Single changes to a minibinder against a PaaI family thioesterase

The target is a PaaI family thioesterase from Bacteroidota, possibly one domain of it, with the sequence: MIYKNSTIDNLHAINKGTMMETLGIEYLELRDGYVYARMLVKKELSQPFGFMHGGAGVAMAESVGGVGSAFIVGLDHNEIRGQQMSVNYLKVAKVDTYVYAKAEIIHRGGRTHVWNIDLRNEDDQLVLTCRLTNFIISRP

The starting design is a 75-residue minibinder: GEAQKVYRVLVPDEGGKKYEEVVVSQTIQYDPNDPAFEKGAAEMRKLYRKASKNPTKANVEKLRKFADEFAKSME

Co-folded model of the target and the binder:
């Protein structure tokens, strides 16, 4: 369970057996309103032309933003649901290289979080930029 | 605020037959309004990407040394 002030090691432990483990998302930095992670563009994450499939990048972005919201509010008494995501695909990421995701919260409401999430390749070029809106649902 | 960082780098030994995992793990207390924190964090990410892409002993030592200095500067 992700709780307020969960550790990075705890995030990796709870990802076992999930799509996040399959994608290979590795969390690198974690703080209130900020998440930094990376993912190796494995062959299985590629599209036919030898670059990362855009959907793999989107799945990483959604995962990183979800973790960011969960870290802020904790899942003991809250549920996080992705509401809306917009994505612009700007550059490619090659198979067998890392992409790095940086998620920064830009709106922290009582019932919504809005995140900006950028993925960059190993040359620090912007591969995609994402705006994610999460609903925060309280439960007793 | 509190910031966690866990950077893992696989470093080949001299023969290249085996490798060793070097871990830089820190929890830093920081003032969100202090630009020195973000400046240091950005440099850490730059050094990490370099060491990850080219894991020589020199690059990993530079990362580890800067990490120690950065953490100390935030005390």
């Amino acid at each position: 369970m992700i709780y307020k002030n969960s550790t990075i090691d705890n995030l990796h432990a709870i990802n076992k057996g999930t799509m996040m483990e399959t994608l290979g998302i590795e969390y690198l930095e974690l703080r209130d309103g900020y998440v930094y992670a990376r993912m190796l563009v494995k062959k299985e994450l590629s599209q036919p032309f030898g670059f990362m499939h855009g959907g793999a990048g989107v799945a990483m972005a959604e995962s990183v933003g979800g973790v960011g919201s969960a870290f802020i509010v904790g899942l003991d008494h809250n549920e996080i649901r992705g509401q809306q995501m917009s994505v612009n695909y700007l550059k490619v990421a090659k198979v067998d290289t890392y992409v790095y995701a940086k998620a920064e919260i830009i709106h922290r409401g009582g019932r919504t979080h809005v995140w900006n999430i950028d993925l960059r390749n190993e040359d620090d070029q912007l591969v995609l930029t994402c705006r994610l809106t999460n609903f925060i649902i309280s439960r007793p | 605020g509190e910031a966690q960082k866990v950077y893992r780098v696989l470093v080949p030994d001299e023969g290249g037959k085996k490798y060793e995992e070097v871990v830089v793990s820190q929890t830093i207390q920081y003032d969100p309004n202090d630009p020195a924190f973000e400046k240091g964090a950005a440099e850490m990410r730059k050094l990490y990407r370099k060491a990850s892409k080219n894991p020589t002993k020199a690059n990993v030592e530079k990362l580890r040394k800067f990490a120690d200095e950065f953490a100390k500067s935030m005390e």

Every structure here is a model, and every gain, loss or tie is a computed estimate, not a measurement.

Step 1 is V6I, which the model says leaves the interface about as strong as before. On the binder's first strand, Val6 rests against the target's Ile8 and pairs through its backbone with the target's Leu28. Isoleucine, also branched and greasy, does the same, and its extra carbon finds no new partner. The starting design remains the incumbent.

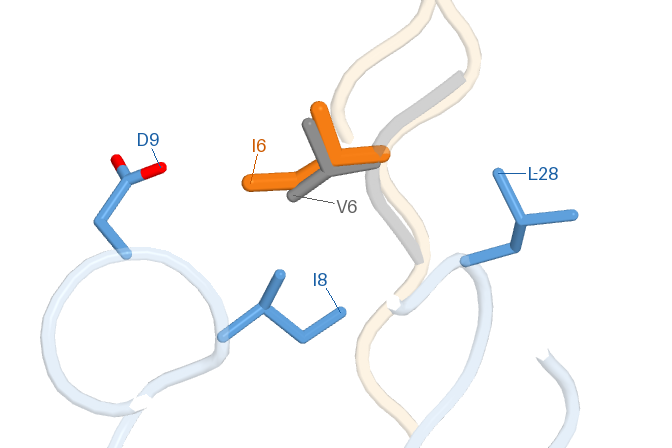
V6I beside the target's Ile8, Asp9 and Leu28, with the old side chain in gray, the new one in orange and target residues in blue. The close-ups each come from a single predicted structure, whose polar contacts are dashed; a bond that most other predictions lack is treated as absent in the text.

Step 2 is K5F, and next to the incumbent this variant is predicted to bind better. Lys5, on the same binder strand, lies against the target's Glu29 without forming a salt bridge, and Phe5 keeps that contact. A flat ring may cover the glutamate's carbon stem better than a flexible lysine, and phenylalanine also suits a strand. K5F is carried forward.

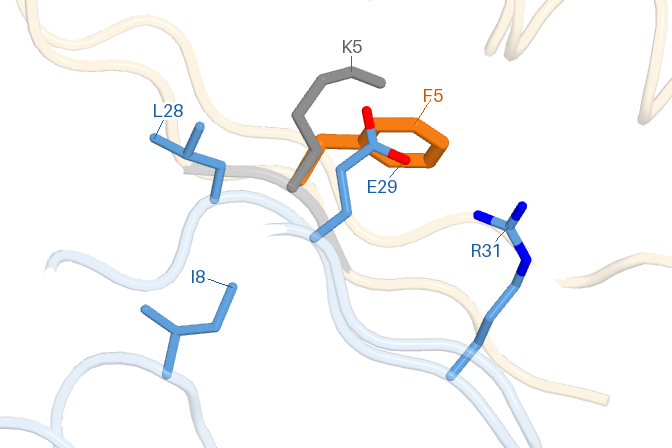
K5F with the target's Ile8, Leu28, Glu29 and Arg31.

Step 3 is Q4K, whose modelled hold on the target is far looser than the incumbent's. The binder's Gln4 hydrogen-bonds to the backbone of the target's Ser6 and Ile8, touches its Thr7 and Leu30, and pairs backbone to backbone with Leu30. Lysine keeps the pairing but bonds to the backbone of Asn5 and Ser6 instead. The binder's Tyr7 and Arg45 also lose contact with the target's Glu29. An amide both donates and accepts hydrogen bonds, and lysine, only a donor, probably cannot stand in. Gln4 stays.

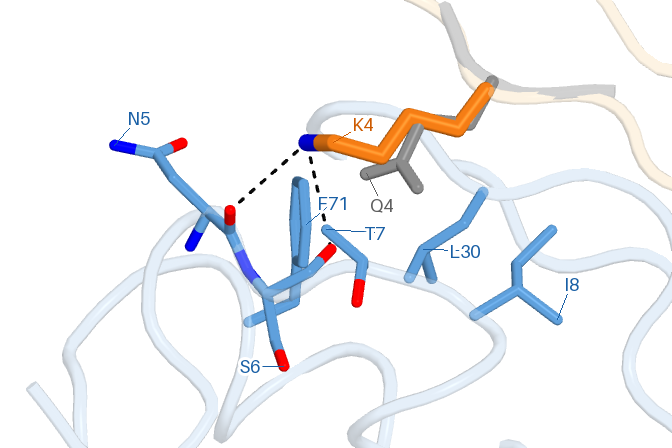
Q4K among the target's Asn5, Ser6, Thr7, Ile8, Leu30 and Phe71.

Step 4 is K53R, which I'd call neutral for predicted binding. Lys53, on the binder's helix, forms a salt bridge with the target's Asp123. Arginine keeps it and adds a hydrogen bond to the backbone of the target's Glu122, to no clear benefit. Either positive side chain seems to serve this acidic loop, and the incumbent keeps lysine.

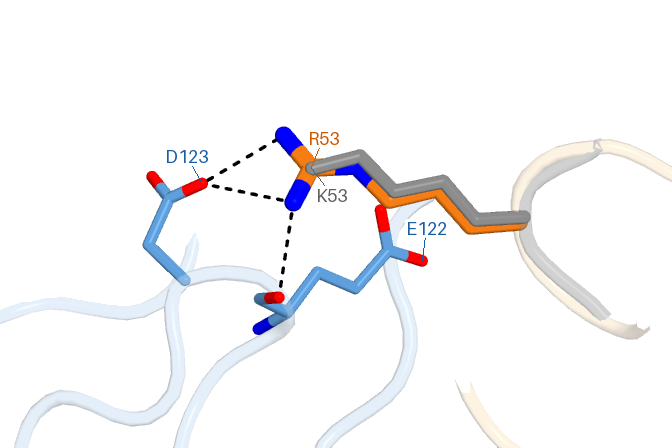
K53R near the target's Glu122 and Asp123.

Step 5 is R45Q, and the binder bearing it is expected to engage the target about as tightly as the incumbent does. The binder's helical Arg45 makes a salt bridge with the target's Glu29, hydrogen-bonds to Tyr34 and leans on Tyr36, but it also sits near the like charges of Arg31 and Lys102. Glutamine hydrogen-bonds to Glu29 and keeps both tyrosine contacts, while the binder's Gln4 loses some packing against the target's Leu30. The lost attraction and the relieved repulsion may roughly cancel. Arg45 stays.

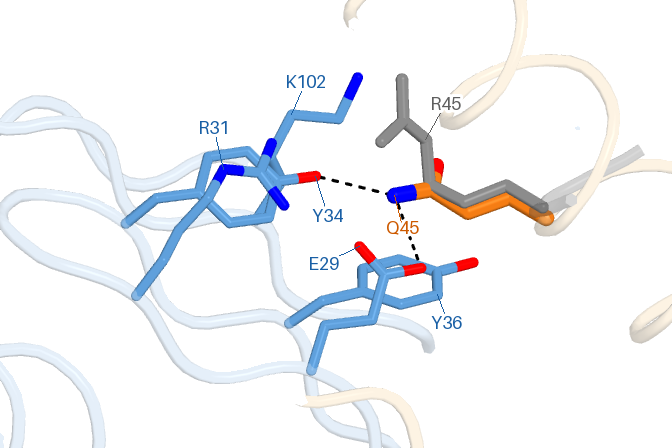
R45Q with the target's Glu29, Arg31, Tyr34, Tyr36 and Lys102.

Step 6 is E2A, and the model says the interface holds about level. Glu2, near the start of the binder's first strand, only grazes the target's Leu30 and Arg31, as does alanine. With no salt bridge to lose, the charge appears dispensable. The incumbent is unchanged.

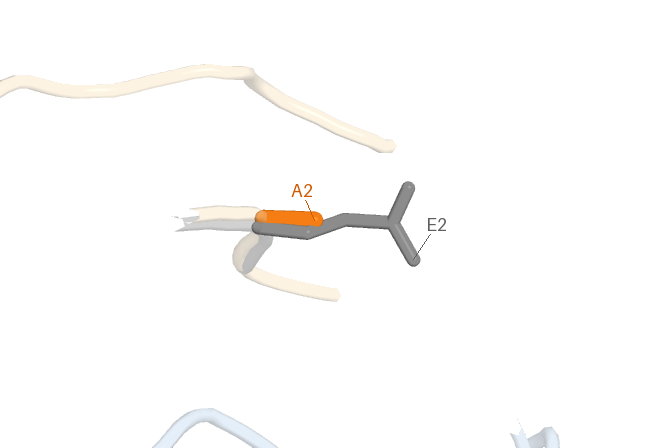
E2A, with no target residue close enough to be drawn.

Step 7 is Q4T, a variant predicted to bind worse than the incumbent. Threonine keeps the backbone pairing with the target's Leu30 and touches its Ile8, but the hydrogen bonds to the backbone of Ser6 and Ile8 are gone. It suits a strand, yet is probably too short to reach where glutamine's amide does. The change is dropped.

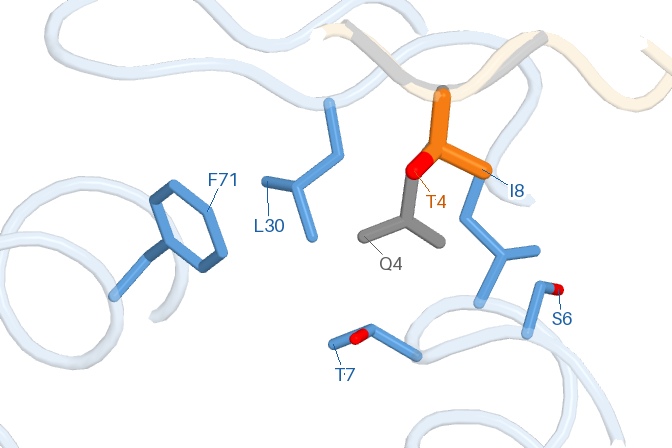
Q4T with the target's Ser6, Thr7, Ile8, Leu30 and Phe71.

Step 8 is A3W, and its computed hold is far looser than the incumbent's. Ala3, on the binder's first strand, sits against the target's Arg31. Tryptophan touches both Arg31 and Glu29, so the list of contacts alone does not explain the loss. One possibility is that the large ring crowds a spot where the two chains must lie close. Ala3 stays.

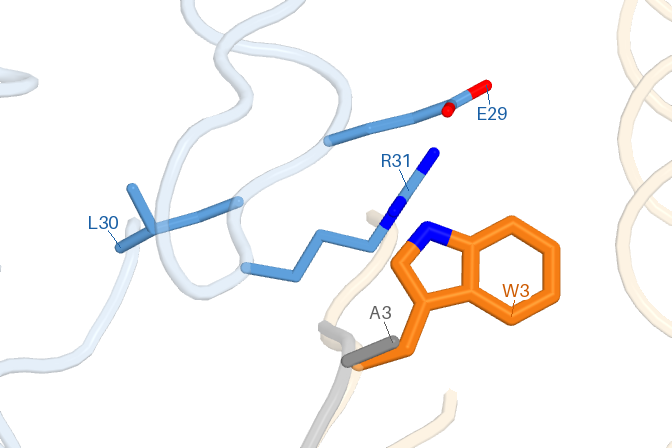
A3W beside the target's Glu29, Leu30 and Arg31.

Step 9 is Q4D, which I'd call a heavy loser for predicted binding. Aspartate still pairs with the target's Leu30 and bonds to the backbone of Ile8, but it gives up the bond to Ser6. As with lysine, the binder's Tyr7 and Arg45 come away from the target's Glu29. A short carboxylate has no hydrogen to offer a backbone carbonyl, which may be why it replaces glutamine so poorly. It is not kept.

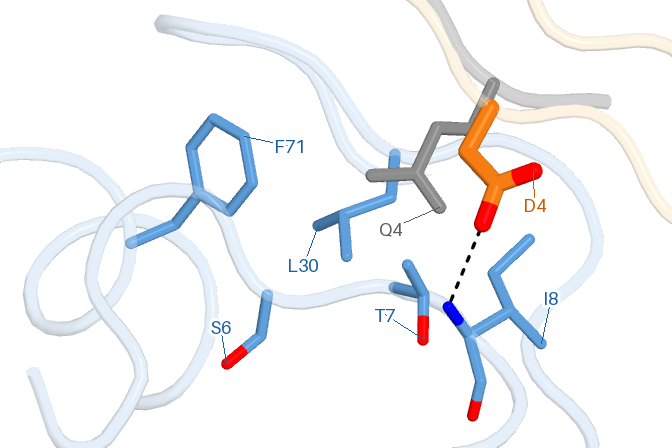
Q4D with the target's Ser6, Thr7, Ile8, Leu30 and Phe71.

Step 10 is A3D, and this binder is predicted to engage the target far less tightly than the incumbent does. Alanine lay against the target's Arg31, so an acid might seem a natural partner, but the model cannot place the variant reliably and there are no new contacts to read. Aspartate's poor fit to strands, or the cost of shedding water in a tight spot, could be responsible. Alanine is retained.

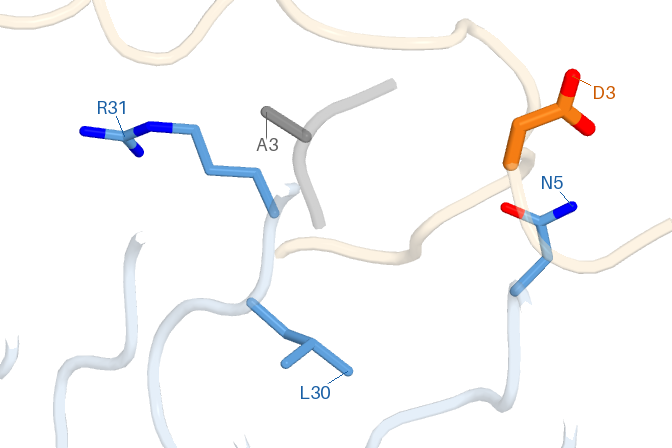
A3D laid onto the earlier design's pose, with the target's Asn5, Leu30 and Arg31.

Step 11 is R8D, which the model says weakens the interface. Arg8, farther along the binder's first strand, forms a salt bridge with the target's Asp9. Aspartate loses it and makes a backbone hydrogen bond to the target's Arg38. Elsewhere, the binder's Gln4 gains contact with the target's Ile8, and its Arg45 is no longer close to the target's Lys102. These shifts apparently cannot repay reversing the charge beside an acid. Arg8 stays.

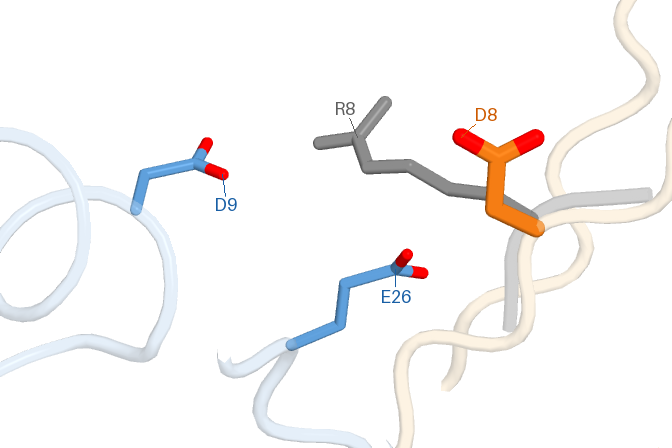
R8D near the target's Asp9 and Glu26.

Step 12 is A41L, and next to the incumbent it is expected to bind far worse. Ala41, on the binder's helix, only brushes the target's Arg31, and leucine makes no more than glancing contact with Arg31 and Glu29. The binder's Arg45, a turn away, stops resting on Glu29 and is no longer close to the target's Arg31 and Lys102. The added bulk seems to displace a neighbour without earning a good contact of its own. The change is discarded.

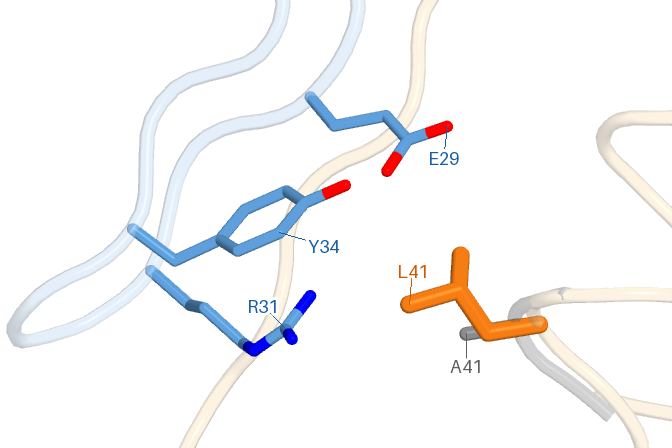
A41L with the target's Glu29, Arg31 and Tyr34.

Step 13 is S52A, whose modelled hold is firmer than the incumbent's. The binder's helical Ser52 hydrogen-bonds to the target's Arg38, whereas alanine only skims Arg38 and Tyr100. The binder's Tyr48 also stops leaning on Arg38, so the contacts do not explain the gain. Alanine favors a helix more than serine does, which may outweigh an exposed hydrogen bond. S52A joins K5F in the incumbent.

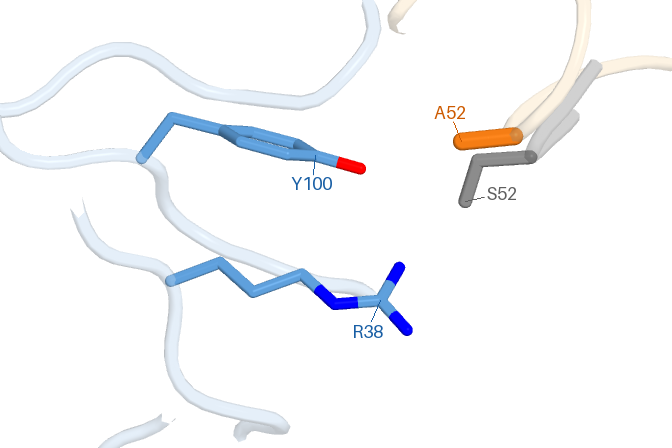
S52A beside the target's Arg38 and Tyr100.

Step 14 is A41I, and I'd call it a loser for predicted binding. Where alanine barely reached the target's Arg31, isoleucine rests against its Glu29, and the binder's Arg45 is no longer near the target's Lys102. The penalty is milder than with leucine, but both results suggest little room for a larger side chain on this part of the helix. Ala41 stays.

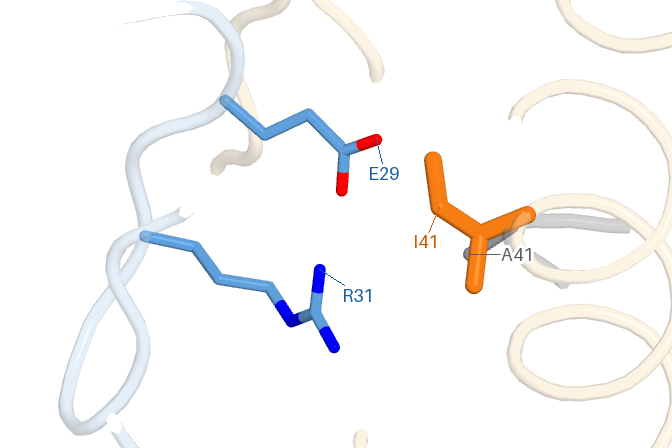
A41I with the target's Glu29 and Arg31.

Step 15 is A42K, and the binder bearing it is computed to engage the target about as tightly as the incumbent does. Neither alanine nor lysine makes lasting contact with the target from this helix position. Although it adjoins the binder's Ala41, it probably points far enough away to accept a long, charged side chain. The incumbent stands.

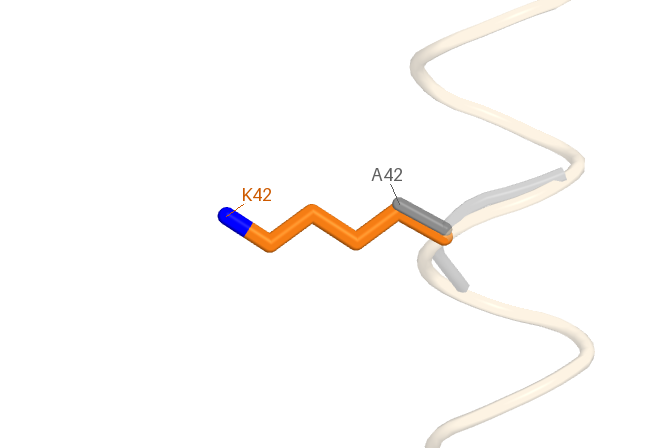
A42K, with no target residue near enough to be shown.

Step 16 is A3S, which the model says leaves the interface about as strong. Serine keeps alanine's contact with the target's Arg31 and adds a hydrogen bond to it, without a clear gain. Set beside tryptophan and aspartate, this suggests that the binder's position 3 needs to be small and uncharged. Alanine is kept.

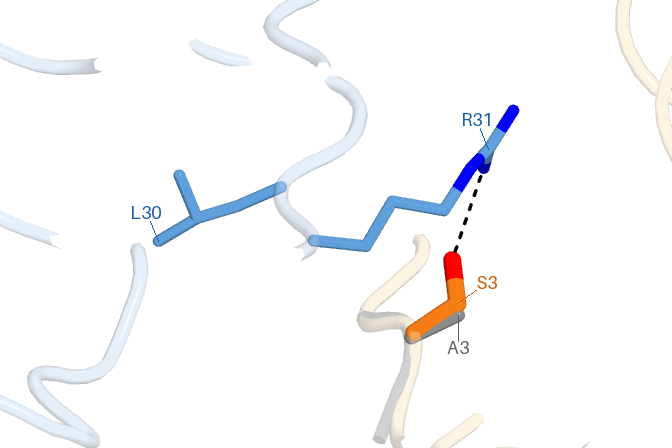
A3S beside the target's Leu30 and Arg31.

Step 17 is F37A, a variant predicted to bind worse than the incumbent. Phe37, on the binder's helix, lies against the target's Arg31, and alanine no longer reaches the target. Tyr30, on the binder's second strand, gains a hydrogen bond to Arg31, but this seems a poor trade. An aromatic face is a good partner for arginine's flat, positive end, and Phe37 stays.

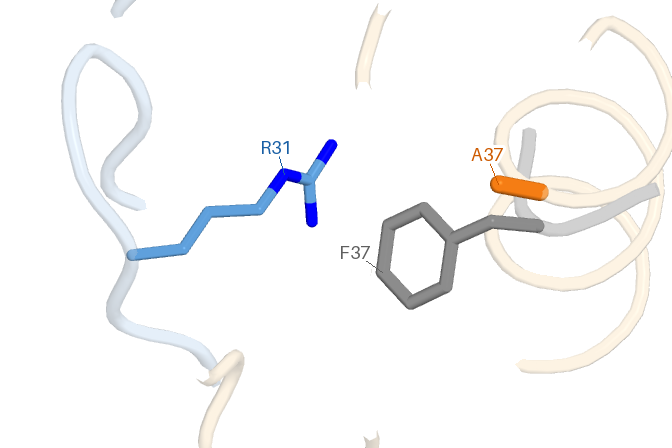
F37A with the target's Arg31.

Step 18 is V6S, and its expected hold is far looser than the incumbent's. Serine still touches the target's Ile8 and pairs with its Leu28, and the binder's Arg45 is no longer close to the target's Lys102, so the contacts say little about the loss. Since isoleucine was tolerated, the likely need is a branched, nonpolar side chain that covers Ile8 and steadies the strand. Val6 stays.

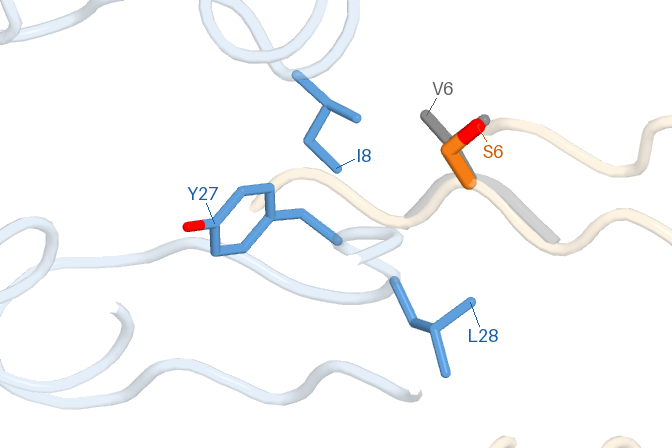
V6S with the target's Ile8, Tyr27 and Leu28.

Step 19 is Q4E, which I'd call a loser for predicted binding. Glutamate has glutamine's reach, keeps the pairing with the target's Leu30, and hydrogen-bonds to Ser6 and the backbone of Thr7 and Ile8. The binder's Tyr48 regains contact with the target's Arg38, but its Tyr7 lets go of the target's Glu29, and its Arg45 is no longer near the target's Lys102. Length alone seems insufficient without the neutral amide. Gln4 is retained.

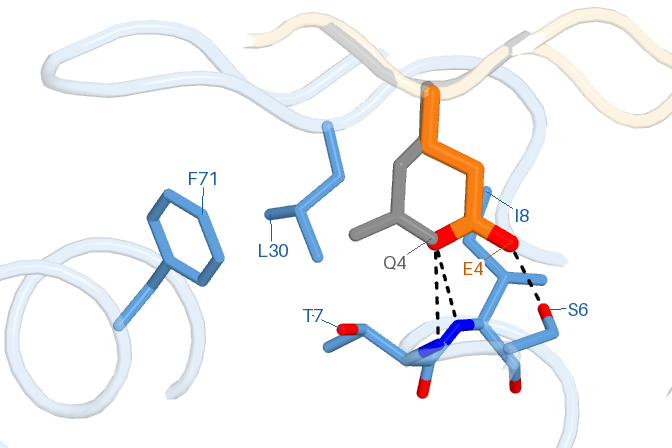
Q4E with the target's Ser6, Thr7, Ile8, Leu30 and Phe71.

The best design overall is K5F/S52A, predicted to bind far better than the starting design: GEAQFVYRVLVPDEGGKKYEEVVVSQTIQYDPNDPAFEKGAAEMRKLYRKAAKNPTKANVEKLRKFADEFAKSME

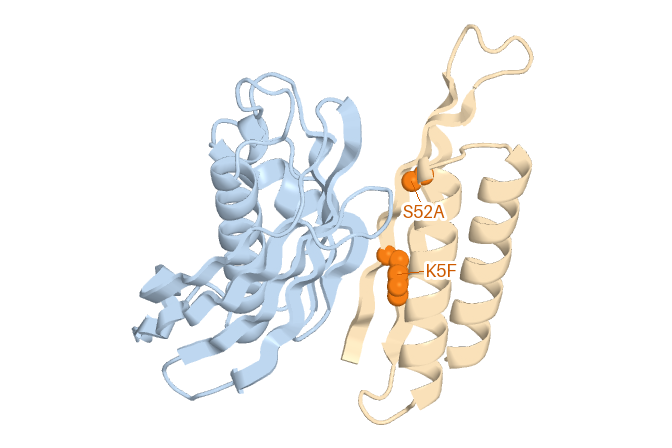
The final complex, with the target in pale blue, the binder in pale orange and the changed side chains, Phe5 and Ala52, as orange spheres.

The predictions favor a binder that pairs a strand with the target's Leu28 and Leu30. On that binder strand, they favor a small, uncharged residue at position 3, glutamine at 4 to bond with the target's Ser6 to Ile8 backbone, phenylalanine over lysine at 5, valine or isoleucine at 6 against the target's Ile8, and arginine at 8 opposite its Asp9.

On the binder's helix, they favor phenylalanine at 37 against the target's Arg31, alanine at 41 and 52, arginine or glutamine at 45, and a positive charge at 53 for the target's Asp123. Several binder residues support the modelled interface but were never varied: Tyr7 meets the target's Leu28 and Glu29, Tyr30 its Arg31, Tyr48 its Leu28, Arg38 and Tyr100, and Arg49 its Tyr36, Tyr100, Asn121 and Asp124. Binder positions 2 and 42 appear permissive.

The predictions argue against bulk at binder positions 3 and 41, aspartate at 3 or 8, serine at 6, removal of the ring at 37, and every replacement tried for Gln4. They also give little reason to chase extra hydrogen bonds, since those added at positions 3 and 53 bring no clear gain, and position 52 does better with a residue that makes none to the target.